# Designing a minibinder against ClpS

The target is the ATP-dependent Clp protease adapter protein ClpS from Spirochaeta thermophila.

Target sequence: MEDIAAREGTVAEEWTPLFEEEEAVEEETEVSEPEMYWVVLLNDDFTPMEFVVDILVDIFHKDRVEATKIMLTVHRTGKGKVATYPYDIAVTKVAQVHRRAREAGHPLRCTVEKA

Starting binder sequence: SVSNLTPEEYAERYKEMYKRLVELSDRVDEYEEQGMSPEALAEAKRYFIMALEAIMAEVEAYKNQ

Here is the predicted structure of the unmutated complex.
Amino acid sequence: MEDIAAREGTVAEEWTPLFEEEEAVEEETEVSEPEMYWVVLLNDDFTPMEFVVDILVDIFHKDRVEATKIMLTVHRTGKGKVATYPYDIAVTKVAQVHRRAREAGHPLRCTVEKA
Amino acid sequence: SVSNLTPEEYAERYKEMYKRLVELSDRVDEYEEQGMSPEALAEAKRYFIMALEAIMAEVEAYKNQ
Repeated sequence: MEDIAAREGTVAEEWTPLFEEEEAVEEETEVSEPEMYWVVLLNDDFTPMEFVVDILVDIFHKDRVEATKIMLTVHRTGKGKVATYPYDIAVTKVAQVHRRAREAGHPLRCTVEKA
Repeated sequence: SVSNLTPEEYAERYKEMYKRLVELSDRVDEYEEQGMSPEALAEAKRYFIMALEAIMAEVEAYKNQ
């Protein structure tokens, strides 16, 4: 018995519609716009300029021109708004900044504030 | 010739380079607001990044002298 009987063993392939149904159910879930939060860098006298620029490029995906402008704003005014995210993502970005800074031996601080 | 900088000489040089960096940042902003050509804006941005790289090189050189 060739092709045909083996094709009934396609239970795993028929399982594929389950994935699609789960996606459809999630698509039917009503989603409101999340509240957005600024991630804000704070100035200090010890963190090198190049580290701040690198953080802005690597974690926040800024090009070097924009990253440098933000770094200058932080240095000149005491703080700088970087980008907005939903709360959980903003907190994750803050944690990434703090982890990179402490691993490199810098006191750089980052906070969130409601947009 | 090259010689080590005193702290006072370094501070003065740093202030001048930082002032230049701020001026170039302002120029980029002005060029964006005025709608300057893409080529003029790209050149202004290049000078801005060159000024940043110069400060970073000076800081590193002073730290290692």

All structures here are computed, and the effect of each mutation is inferred from those predictions rather than measured.

## Facing the target's helix from R64 to R76

What does S25Q+F48L do to the starting binder? The design ranks far lower. Originally, S25 on the binder's first helix grazes the target's K69 and L72, while F48 on its second helix lies across target residues V65, T68, K69 and L72. The mutant cannot be placed reliably on the target, so there are no new contacts to interpret, and neither mutation can be blamed alone.

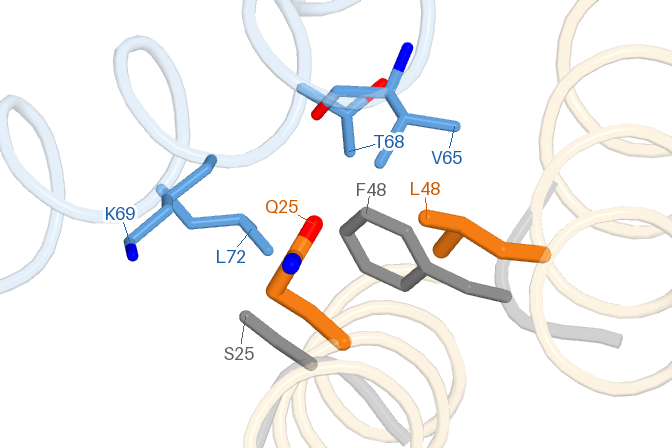
S25Q+F48L is shown at position 48 beside target V65, T68, K69 and L72, with the old side chain gray, the new one orange and the target's residues blue. These views use one predicted model apiece and draw its polar contacts as dashes; the description keeps to bonds found in a majority of the models.

How does E53R fare? The modelled interaction gets much weaker. E53, on the second helix, forms a salt bridge with the target's R64, and with arginine in its place the prediction settles on no dependable arrangement. The likely reason is that an attractive pair has become two positive charges facing each other. The starting design remains the running best.

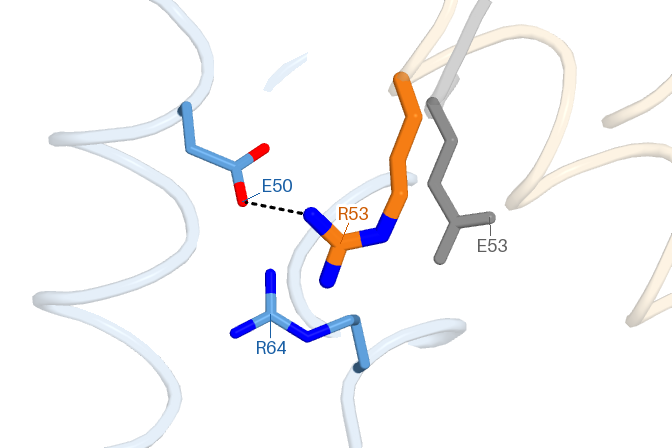
E53R is shown with the target's E50 and R64.

## The target's N-terminal stretch

What happens with Y10F? It ranks higher and becomes the running best. Y10, early in the first helix, has no consistent contact with the target, whereas F10 rests against the target's I4. Removing the hydroxyl leaves a more hydrophobic ring, a plausible partner for isoleucine. That contact is not among the main ones in later models, though, so the explanation is tentative.

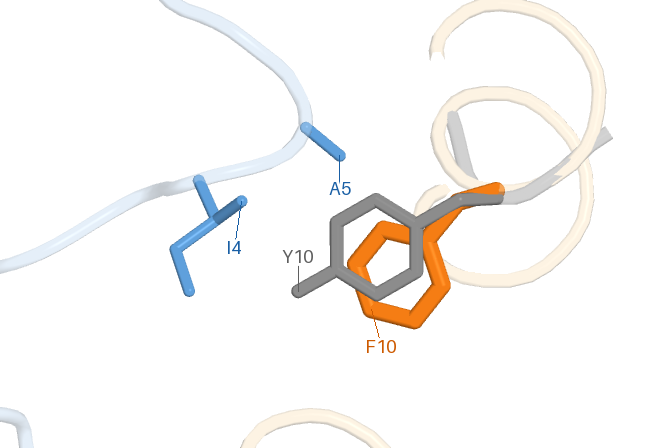
Y10F is shown near target I4 and A5, with the old binder laid onto the new pose.

## Around the target's T68

What comes of adding D29T+F48L+E60R? The modelled interaction gets stronger, and all three mutations are carried forward. On the first helix, T29 hydrogen bonds to the target's K69, replacing the salt bridge from D29. On the second, L48 leans on target T68 and covers less ground than F48, while R60 forms a salt bridge with target E50 where E60 had no lasting partner.

Elsewhere, the binder's D26 pairs with target R76 and its I55 meets target M49, while its Y18 and V28 lose contact with R76 and K69, respectively. Reversing the charge near E50 is an appealing explanation, but this design cannot divide the credit. It does show that leucine can work at position 48, which casts suspicion on the earlier S25Q, albeit in a different background.

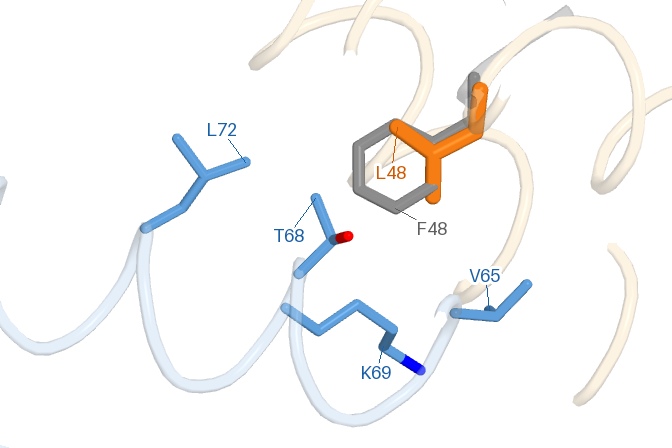
F48L is shown with target V65, T68, K69 and L72.

Does the isomer swap L48I make a difference? Yes, the design ranks far lower. L48 sits against the target's T68, but I48 touches V65 instead. The binder's L52 also loses T68, and its I55 loses target M49. Isoleucine branches closer to the backbone than leucine, which may keep the second helix from seating properly. L48 stays.

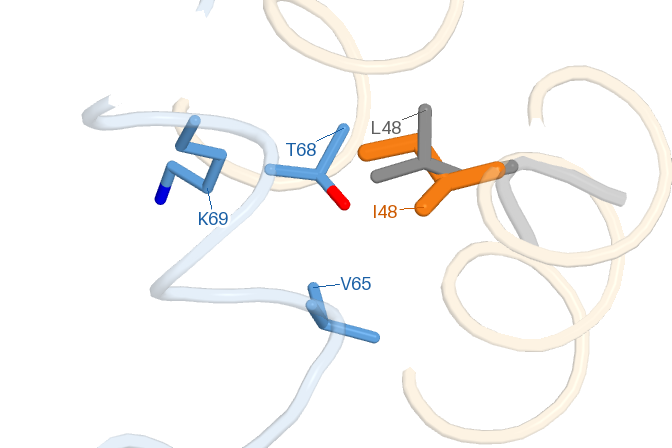
L48I is shown with target V65, T68 and K69.

What about S25E+L52E? The modelled interaction is much weaker, and the binder adopts a different pose. In the running best, L52 on the second helix nestles among the target's M49, V53 and T68. In the new pose, E52 forms a salt bridge with target K93, and position 25 has moved from the edge of K69 and L72 to brush T92 and Q96. Burying a charge in a largely nonpolar patch is probably costly, although S25E may contribute too.

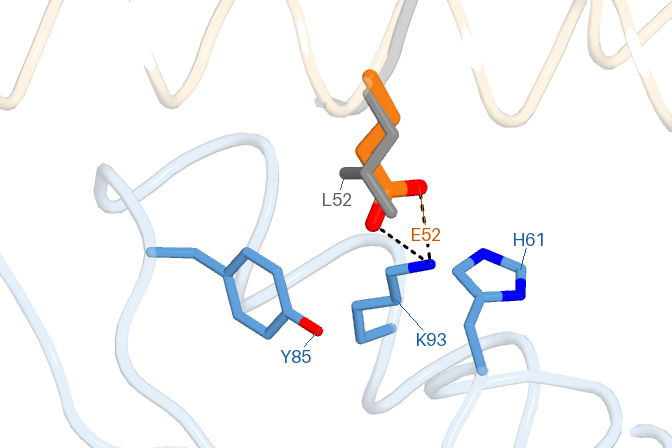
L52E is shown near target H61, Y85 and K93, with the old binder laid onto the new pose.

How does L52M compare with the running best? It ranks lower. Methionine keeps the contacts with target M49 and T68 but trades V53 for M71, and the binder's I55 slips away from M49. Being hydrophobic is apparently not enough here: leucine's compact fork may fit better than a longer, more flexible chain.

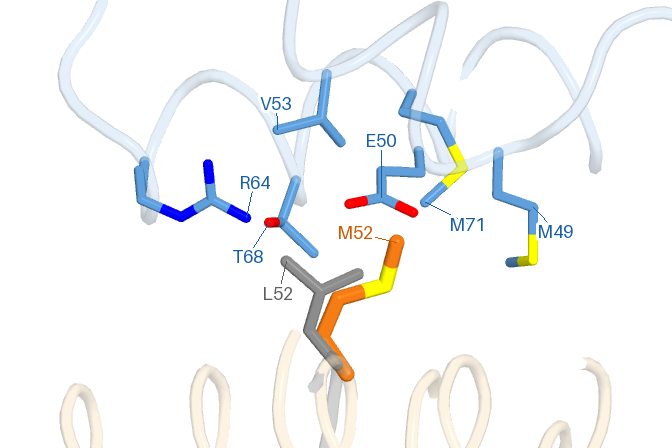
L52M is shown with target M49, E50, V53, R64, T68 and M71.

Where does L48T+K63W land? Below the running best. T48 only skims the target's T68, where leucine made firm contact, and position 63, near the end of the second helix, stays clear of the target as either residue. The binder's V22 gains target L72, but I55 again loses M49. Threonine branches next to the backbone as isoleucine does, so position 48 is the likelier cause, though it is not isolated.

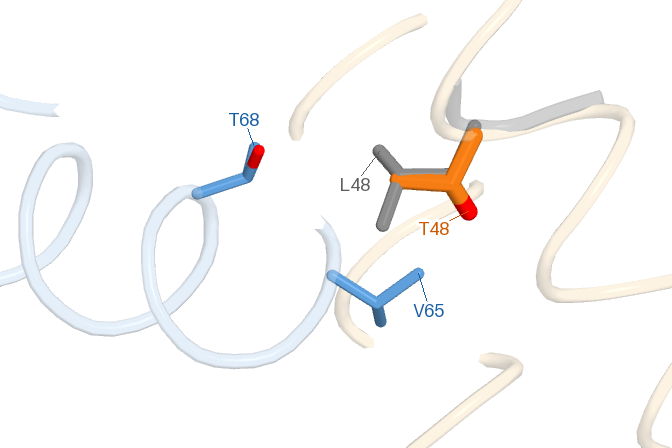
L48T is shown with target V65 and T68.

## Around the target's M49, E50 and R64

What is the effect of Y14L+I49V? The modelled interaction weakens sharply. On the first helix, Y14 lightly touches the target's M49, and L14 makes no regular contact. On the second, the binder's I49 presses against target R64 and V65, which the shorter valine hardly reaches. The binder's Y18 also loses its hydrogen bond to target H75. Trimming both helices may loosen the fit, but the two effects cannot be separated.

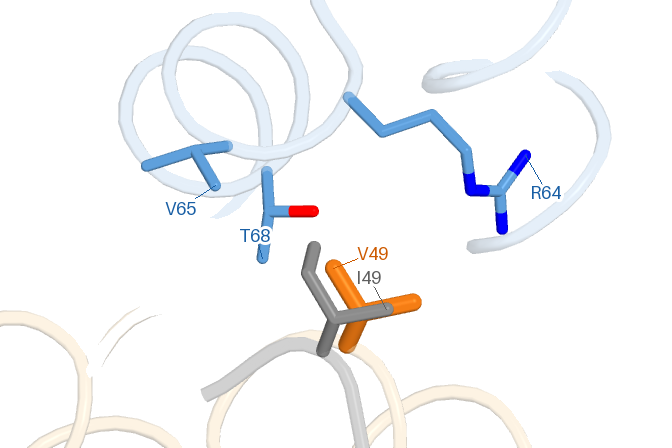
I49V is shown with target R64, V65 and T68.

How does M56F+Y62W turn out? It ranks higher, and both mutations join the running best. M56, on the second helix, lies against the target's E50, while F56 spreads over M49, E50 and V53. A broad, rigid ring seems well suited to this mostly nonpolar surface. Neither tyrosine nor tryptophan at position 62 holds a target contact, so F56 is the more natural explanation, though it is not tested alone.

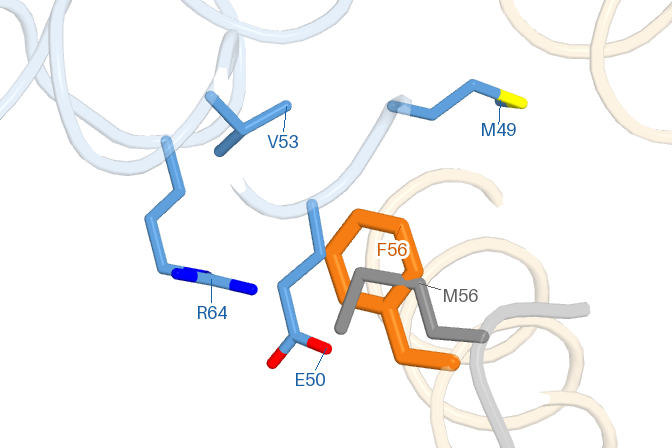
M56F is shown with target M49, E50, V53 and R64.

What follows from Y18D+F56Y? The modelled interaction gets weaker. Y18, on the first helix, contacts the target's M49, L72 and H75 and hydrogen bonds to H75. D18 keeps that bond and the M49 contact but gives up the packing against L72 and H75. Y56 retains E50 while losing M49 and V53. Both mutations add polarity beside hydrophobic residues, and either could account for the drop.

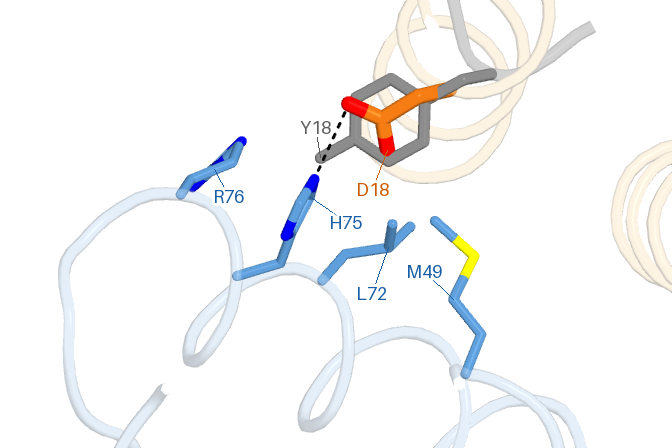
Y18D is shown with target M49, L72, H75 and R76.

## The first helix near the target's L72 and R76

Does V22T change the ranking? Not appreciably, and the running best keeps valine. Both side chains rest against the target's R76. They have nearly the same shape, and a spot beside an arginine is presumably polar enough to accept a hydroxyl.

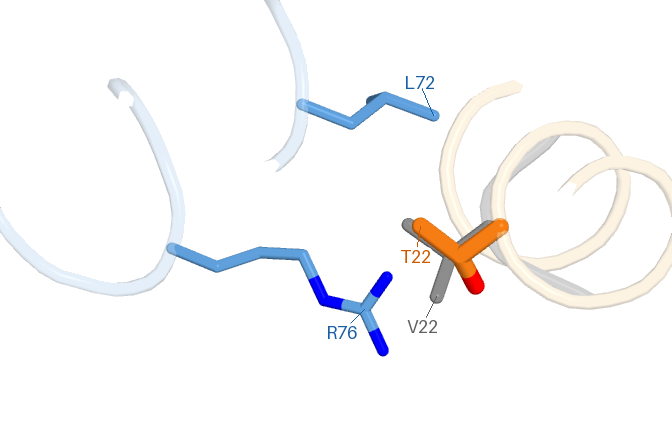
V22T is shown with target L72 and R76.

What does Y18V+L21A+F56L do? The design ranks about level with the running best and is not adopted. V18 only grazes the target's M49 and H75, without tyrosine's hydrogen bond. A21 still touches target L72, as L21 did, and the binder's V22 now reaches it too. L56 keeps E50 but loses M49 and V53. The contacts do not explain why so much trimming costs so little, but the hydrogen bond to H75 is evidently dispensable in this combination.

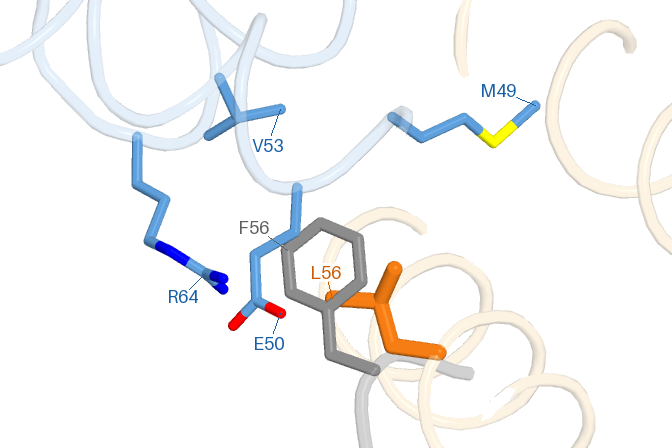
F56L is shown with target M49, E50, V53 and R64.

And Y14V+L21P+F56W? This design falls far down the ranking. V14 loses the light touch on target M49, P21 scarcely reaches L72, and W56 keeps E50 and V53 but not M49. The binder's Y18 also lets go of target H75, and the salt bridge from D26 to R76 disappears. Proline lacks the backbone NH that a helix needs, so distortion of the first helix is a reasonable guess, although the other mutations may share the blame.

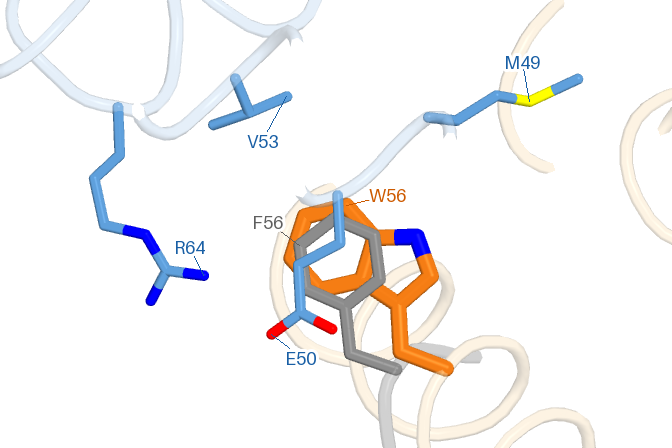
F56W is shown with target M49, E50, V53 and R64.

## The second helix beside the target's E50 and T68

How does R60N affect the modelled interaction? It stays about the same, and R60 is retained. The salt bridge to the target's E50 becomes a hydrogen bond, so a neutral polar partner appears sufficient. If position 60 helped earlier, the benefit may have come from removing a negative charge near E50 as much as from adding a positive one.

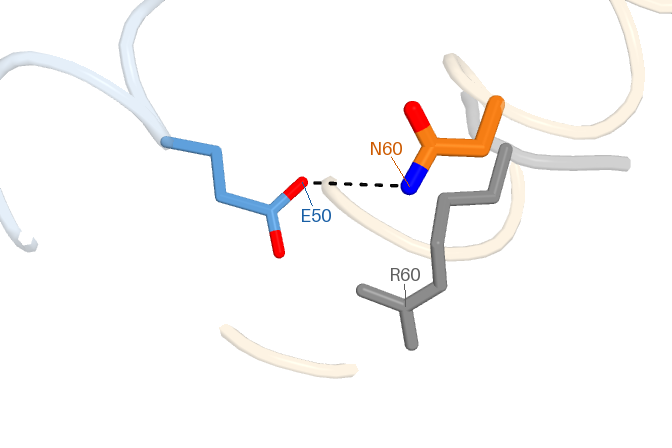
R60N is shown with the target's E50.

What happens when L48F restores the starting residue? The ranking hardly moves, and leucine stays. F48 again spans the target's V65, T68, K69 and L72, where L48 relies on T68, yet the wider footprint brings no clear gain. This suggests that the earlier improvement from D29T+F48L+E60R owes more to the other two mutations.

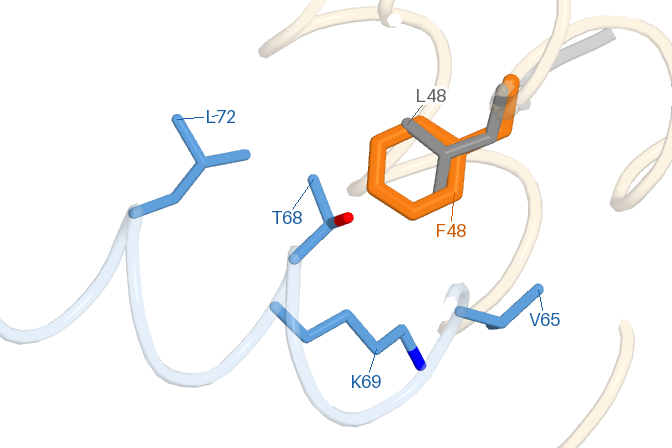
L48F is shown with target V65, T68, K69 and L72.

## What ClpS wants from a binder

The best design carries Y10F+D29T+F48L+M56F+E60R+Y62W. It ranks far above the start, and its interface is predicted with confidence.

Best design sequence: SVSNLTPEEFAERYKEMYKRLVELSDRVTEYEEQGMSPEALAEAKRYLIMALEAIFAEVRAWKNQ

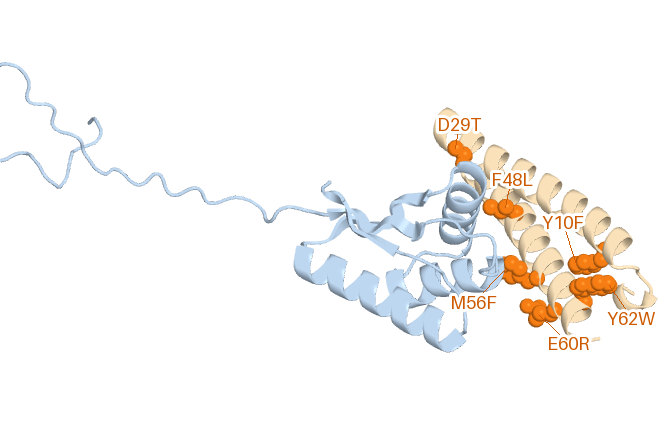
The whole final complex is shown with the target pale blue, the binder pale orange and the side chains that differ from the start as orange spheres.

The predictions favor a hydrophobic center on the binder's second helix: leucine or phenylalanine at 48 and leucine at 52, both against target T68, and isoleucine at 49 against R64 and V65. Phenylalanine at 56 covers target M49, E50 and V53, although leucine holds up in one combination.

Around that center, they favor complementary polar groups. The binder's E53 pairs with target R64, and arginine or asparagine at 60 meets E50. On the first helix, D26 pairs with target R76, while T29 and E32 engage K69. The binder's Y18, L21 and V22 cover the target's L72, H75 and R76, but this patch accepts some smaller or similarly shaped side chains.

The clearest mutations to avoid are arginine at 53, isoleucine at 48 and methionine at 52, each of which lowers the ranking alone. Evidence from combinations also argues against a charge at 52, threonine at 48, valine at 49, aspartate at 18, proline at 21, tyrosine or tryptophan at 56, and replacing Y14 or S25.